The target is a DUF3572 domain-containing protein from Alphaproteobacteria, and the sequence shown may be just one domain of it. Its binding site is a mostly helical surface where nonpolar side chains lie among charged and polar ones.

Target sequence: MKAEQAETIALQAIAYIGANEYALNALMSQSGMGPDDLRENLTDPAFLAGIMDFLLADEGNLLAFCEEINCQPELIVSARRALPGAENLWDG

Starting design, a 65-residue minibinder: NNSNNSSKSFEERFLEILKEVIKKKGKDLSPRQLEVFKLLVEYVIEKSGPTEEAIELIKYLDSLQ

Backbone model:
């Protein structure tokens, strides 16, 4: 998957989170971010990767997002791998 | 000179995404959600200029408050 496509999917994820009160509250609670942080970090690939990680960690959000954009969860995994920090992290 | 509409920019694609989501939710958006979406549309305006579509979205969001 190209980085540009992964970025587009991450932008769709941000819009989904913004439109889902539960997801928005969960994101801000877990990260300590406010609304301005979404705007300020939109072009940062590491931030976009963090958004994808947030969705992947919650099956309910992940499945609802996949329904929103009419895709399979495997596409979200592929998008995450095209963003920074997806390389084989050290596993203990 | 970089205003080429044969391929969509990052910001143009984001505006389309935002428009679809905002219109779908309409009055179901909470005040906090309205703040988030307004900030995101303003980002697009800042980067790619105040298109008629983007200005209408801001006005729509303001009307919901």
């Amino acid at each position: 998957m190209k980085a540009e496509q992964a970025e587009t999917i991450a932008l769709q994820a941000i819009a989904y989170i913004g439109a889902n009160e539960y997801a928005l509250n969960a994101l801000m609670s877990q990260s300590g971010m406010g609304p301005d942080d979404l705007r300020e970090n939109l072009t940062d690939p590491a931030f976009l990767a963090g958004i994808m990680d947030f969705l992947l960690a919650d099956e309910g959000n992940l499945l609802a997002f996949c329904e929103e954009i009419n895709c399979q969860p495997e596409l979200i995994v592929s998008a995450r791998r095209a963003l920074p920090g997806a390389e084989n992290l050290w596993d203990g | 000179n970089n205003s080429n509409n044969s391929s969509k920019s990052f910001e143009e694609r984001f505006l389309e995404i935002l428009k679809e989501v905002i219109k779908k939710k309409g009055k179901d958006l909470s005040p906090r959600q309205l703040e988030v979406f307004k900030l995101l549309v303003e980002y697009v305006i800042e980067k790619s200029g105040p298109t008629e579509e983007a200005i209408e979205l801001i006005k729509y969001l303001d009307s919901l408050q």

The site includes target L11, A15, G18, A19, P35 and L42, along with the charged E4, E7, R39 and E68. The binder faces it with its first two helices. Below, target residues are always identified as such, and all others belong to the binder. Every structure here is computed, and every statement about binding comes from a prediction for the interface, not a measurement.

Problem 1. What happens when the starting design receives K25L in helix 1 and E35P in helix 2?

Solution. Predicted affinity falls, and the start remains the running best. Leucine rests against target A19 just as lysine did, and position 35 has no stable contact before or after. The contacts leave the loss unexplained, though proline may strain helix 2.

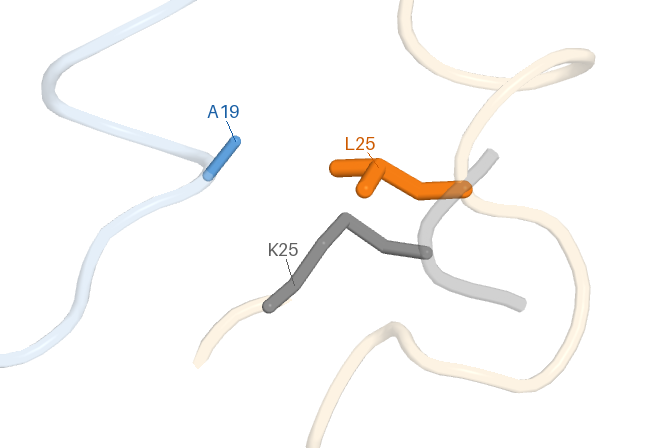
K25L beside target A19, with the old side chain in gray, the new one in orange and target residues in blue. The close-ups each come from a single predicted structure, whose polar contacts are dashed; the description keeps to bonds found in a majority of the models.

Problem 2. How does the start fare with E16L in helix 1 and R32M, Q33S and Y43F in helix 2?

Solution. Predicted affinity rises, and all four replacements enter the running best. M32 trades a hydrogen bond to target N25 for packing against target L24 and M28. S33 keeps the hydrogen bond to the backbone of target G18 but gives up the one to A19. F43 adds target T43 to its contacts with target R39 and L42, while position 16 stays off the interface. Broader nonpolar packing may explain the gain, but no single replacement can be credited.

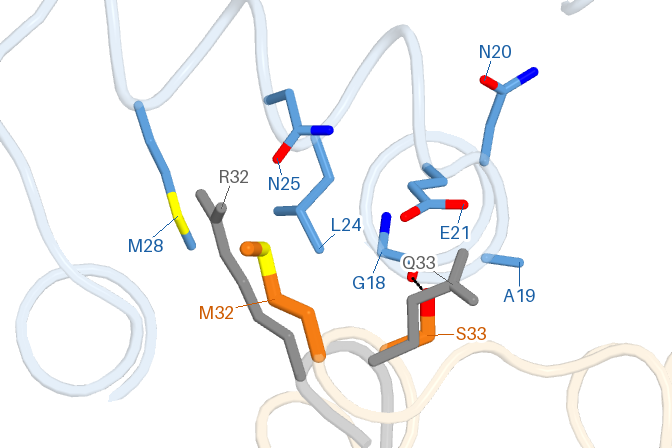
Q33S and R32M near target G18, A19, L24, N25 and M28.

Problem 3. What does E52P, in helix 3, do to the running best?

Solution. Predicted affinity holds about level, and the replacement is not kept. Neither glutamate nor proline makes a lasting target contact here.

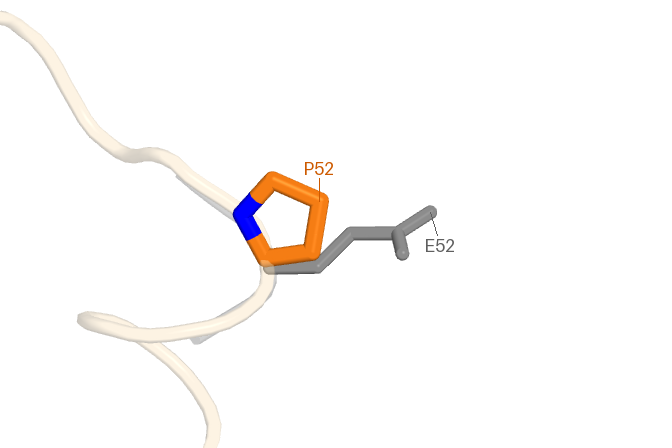
E52P, with no target residue near enough to draw.

Problem 4. Is I17M, in helix 1, expected to help or hurt?

Solution. It is expected to hurt, so I17 stays. Isoleucine packs against target L11 and Q12, whereas methionine keeps only Q12. F10 and R13 also lose contacts, although L40 gains target I14 and A15. The branched isoleucine probably seats helix 1 better than flexible methionine does.

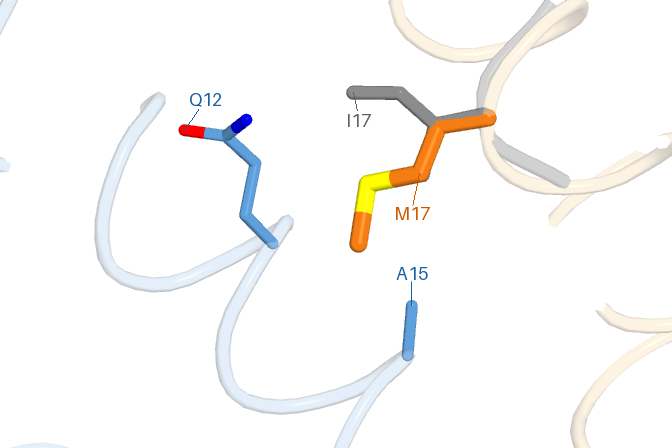
I17M near target Q12 and A15, with the old binder laid onto the new pose.

Problem 5. What follows from F10W and K24R in helix 1, with S33L and L39V in helix 2?

Solution. Predicted affinity falls sharply, and the set is dropped. F10 lies against target E7, L11, L42 and T43, but tryptophan retains only L11. L33 swaps the backbone hydrogen bond for packing on target G18 and L24, and V39 loses target D36. R24 preserves the salt bridge to target E68. Extra bulk at 10 or 33 is a plausible cause.

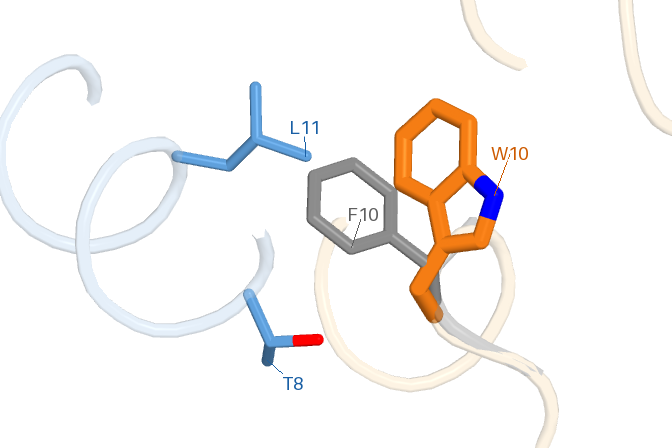
F10W near target T8 and L11, with the old binder laid onto the new pose.

Problem 6. Where do R13Q and F14L in helix 1, plus L39M and F43Y in helix 2, take predicted affinity?

Solution. It falls, leaving the running best unchanged. Neutral Q13 forms hydrogen bonds with target E4 and T8 but cannot reproduce arginine's salt bridges to target E4 and E7. L14 loses target L42, M39 keeps only target P35, and Y43 loses target T43. With contacts thinning at all four positions, the blame cannot be assigned.

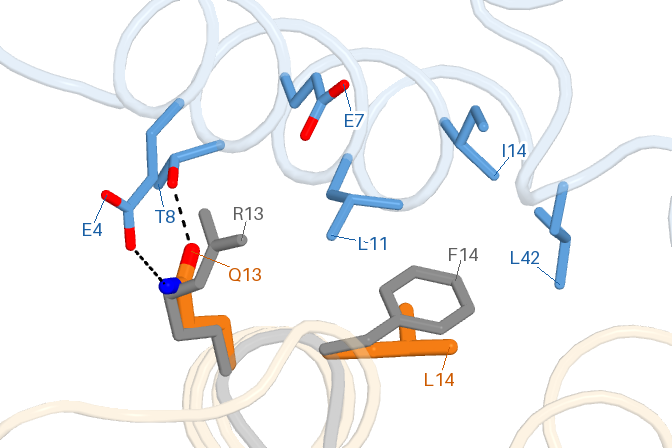
R13Q and F14L among target E4, E7, T8, L11 and L42.

Problem 7. What is the effect of F10W, the loop replacement L29Q, and E42R and E46V in helix 2?

Solution. The set is expected to hurt badly and is discarded. E42 and E46 each form a salt bridge with target R39, and both bridges vanish; arginine at 42 may even repel that residue. Q29 loses leucine's contact with target A19. Tryptophan again covers less than F10, reaching only target L11 and T43.

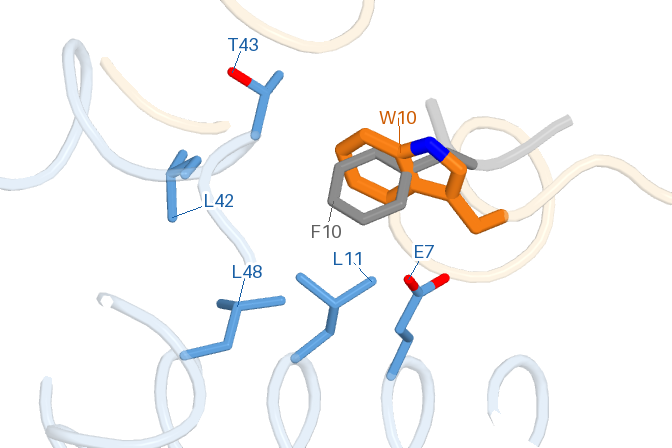
F10W amid target E7, L11, L42 and T43.

Problem 8. How does the running best respond to I17F and K24V in helix 1, with V36E and L40F in helix 2?

Solution. Predicted affinity falls steeply, and none is kept. No reliable bound arrangement emerges, so only the old contacts offer clues. I17 and L40 pack against target leucines, where rings might crowd. V36 meets target L24, P35 and L38, nonpolar company for a glutamate. Valine at 24 cannot form a salt bridge with target E68.

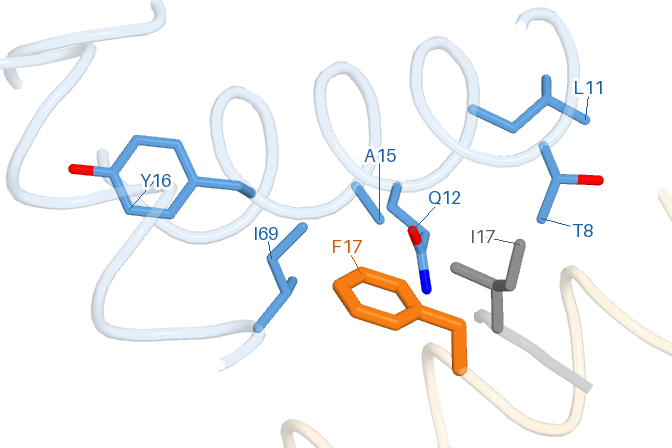
I17F near target L11, Q12 and A15.

Problem 9. What comes of F14Y, L18R and K25Y in helix 1, together with E46D in helix 2?

Solution. A large fall in predicted affinity rules them out. The binder shifts on the target, and Y14 lacks phenylalanine's contacts with target L11 and L42. R18 loses a marginal contact with target A15, and the shorter D46 no longer pairs with target R39. Y25 still meets target A19. Polar groups at 14 and 18 may be unwelcome beside this nonpolar surface.

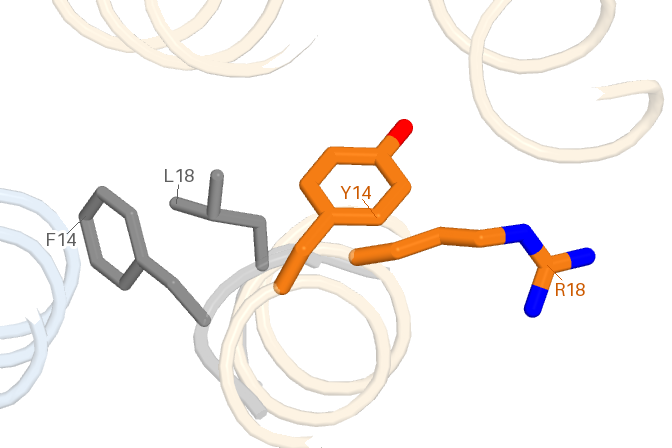
F14Y and L18R, with the old binder laid onto the new pose and no target residue near enough to draw.

Problem 10. Are F10V and R13Q in helix 1, L29H in the loop and L39Q in helix 2 expected to help or hurt?

Solution. Together they are expected to hurt and are set aside. Small V10 only grazes the target and misses target L42 and T43 altogether. Q13 just brushes target T8, and H29 leaves target A19. Q39 keeps leucine's partners, so the lost contacts point to the other three positions.

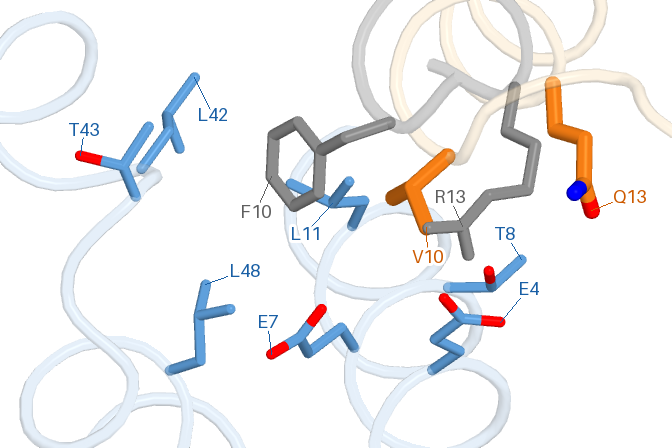
F10V and R13Q near target E4, E7, T8, L11 and L42.

Problem 11. What results from pairing F14Y in helix 1 with V36A in helix 2?

Solution. Predicted affinity falls a long way, and both are rejected. Y14 still packs against target L11 and L42, though its hydroxyl may be costly to bury. A36 loses target L24 and L38 and scarcely reaches target P35, probably leaving a gap. Either replacement, or both, could be responsible.

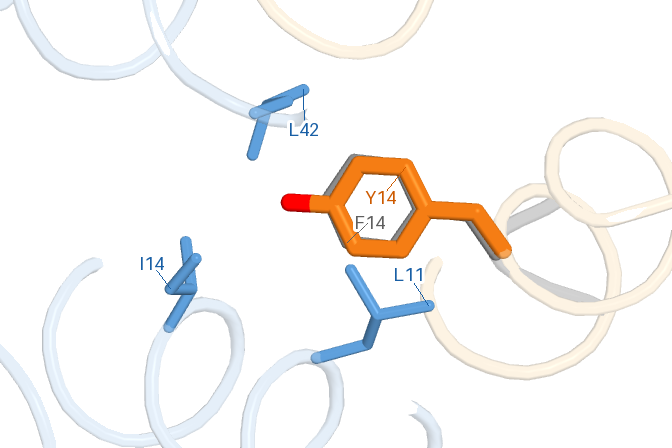
F14Y beside target L11, I14 and L42.

Problem 12. How do F10Y and K25H in helix 1, with L39F and E46D in helix 2, compare with the running best?

Solution. Predicted affinity falls, so the running best stands. Y10 keeps all of phenylalanine's partners, adds target L48 and makes a hydrogen bond to the backbone of target L42. H25 stays on target A19. However, both F39 and D46 lose contact with target R39, which may outweigh anything tyrosine offers.

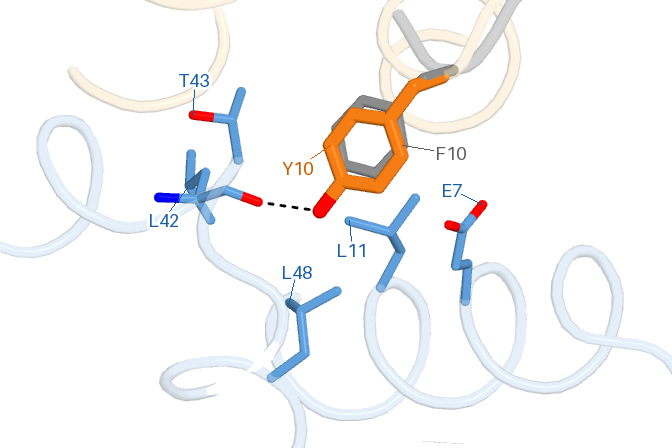
F10Y among target E7, L11, L42, T43 and L48.

Problem 13. What does S3L, in the N-terminal loop, do to predicted affinity?

Solution. It rises, and L3 joins the running best. Serine has no stable target contact, while leucine lightly brushes target Q12. A little added nonpolar contact may help, but so faint a touch hardly explains the gain.

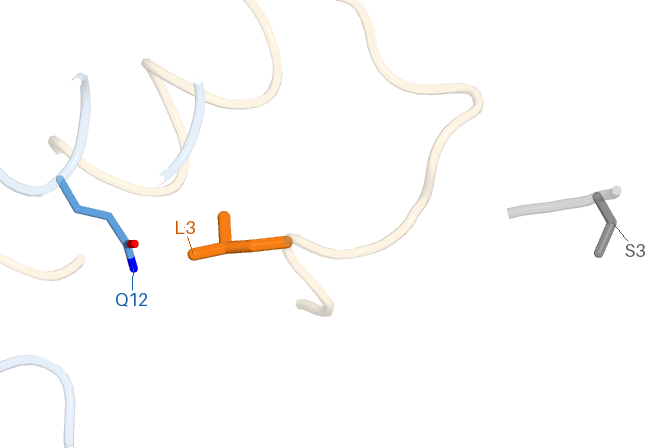
S3L near target Q12, with the old binder laid onto the new pose.

Problem 14. How does the running best fare with S33W in helix 2?

Solution. The replacement is expected to hurt greatly, and S33 stays. No dependable pose is found for the tryptophan variant. Serine makes a hydrogen bond to the backbone of target G18, and glutamine did so in the start. That close approach likely suits a slim polar side chain and leaves no room for a double ring.

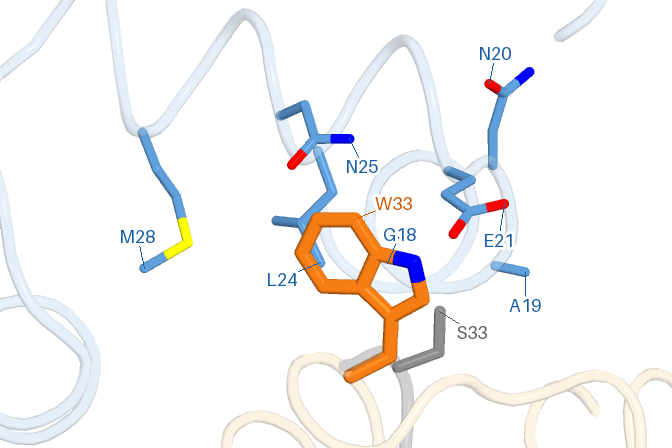
S33W near target G18, A19, E21 and L24.

Problem 15. What is the effect of R13Y in helix 1?

Solution. Predicted affinity falls, so arginine is retained. R13 forms salt bridges with target E4 and E7 and hydrogen bonds with target T8 and the E4 backbone. Tyrosine merely leans on target T8. This trial isolates the position and suggests that a long, positive side chain suits this acidic patch.

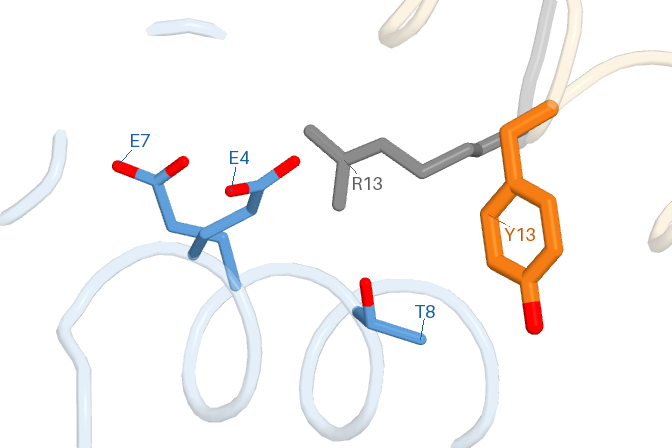
R13Y beside target E4, E7 and T8.

Problem 16. What if R13Y comes with K24R in helix 1, and E35L and F43M in helix 2?

Solution. This time predicted affinity falls heavily, and the set is not kept. Y13 again meets only target T8. R24 holds the bridge to target E68 and L35 packs more fully against target P35, but M43 loses target T43 and L40 loses target L42. The companions appear to add a cost beyond R13Y, perhaps through looser packing.

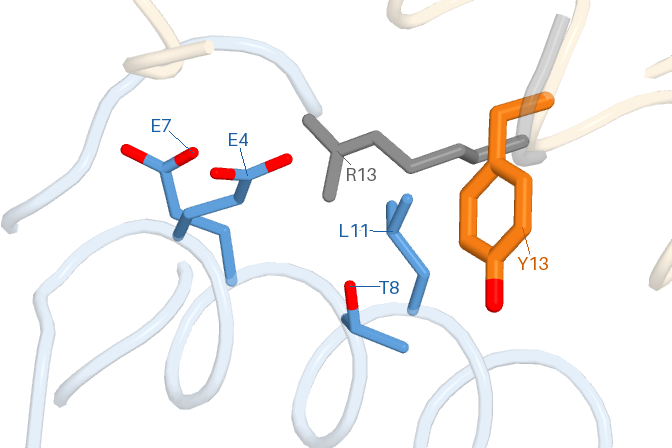
R13Y near target E4, E7, T8 and L11.

Problem 17. Are N5F in the N-terminal loop and F14L in helix 1 expected to help or hurt?

Solution. They are expected to help, and both are carried forward. F5 packs against target T8 and Q12, where asparagine had no lasting contact. L14 keeps target L11 and L42, although L40 loses the latter. The new ring contact is a plausible source of the gain, but N5F is not tested alone. F14L also appeared in the losing trial 6, so its own effect is uncertain.

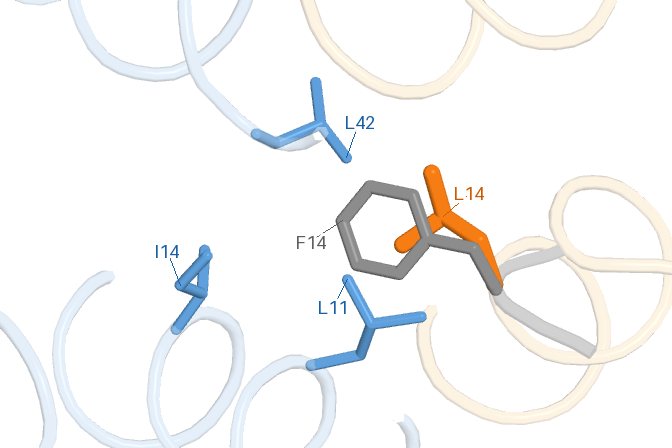
F14L beside target L11, I14 and L42.

The best design overall carries S3L, N5F, F14L, E16L, R32M, Q33S and Y43F. Its predicted affinity is far above that of the start, and its interface is modelled with confidence.

Final sequence: NNLNFSSKSFEERLLLILKEVIKKKGKDLSPMSLEVFKLLVEFVIEKSGPTEEAIELIKYLDSLQ

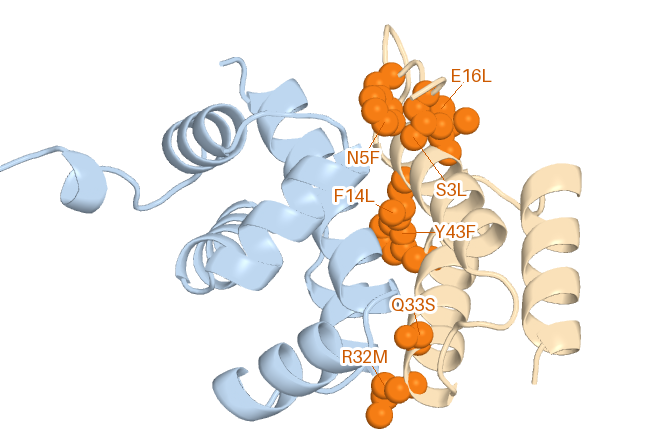
The final complex, with the target in pale blue, the binder in pale orange and side chains that differ from the start as orange spheres.

The predictions favor a nonpolar core over target L11 and L42, built from phenylalanine at 10, leucine or phenylalanine at 14, isoleucine at 17 and phenylalanine at 43. V21 and F37 cover target A15 but are never varied. M32, V36, L39 and L40 extend the packing along the target's L24 to R39 stretch, and nonpolar residues at 3 and 5 appear useful near target Q12. Among polar contacts, the predictions favor arginine at 13 for target E4 and E7, and a small hydrogen-bonding residue at 33 for the target G18 backbone. The best design also keeps K24 opposite target E68.

The clearest replacements to avoid, each expected to hurt on its own, are S33W, I17M and R13Y. Combined trials also argue, less firmly, against tryptophan or valine at 10, tyrosine at 14, alanine or glutamate at 36, polar residues at 29, and replacing the glutamates at 42 and 46 near target R39.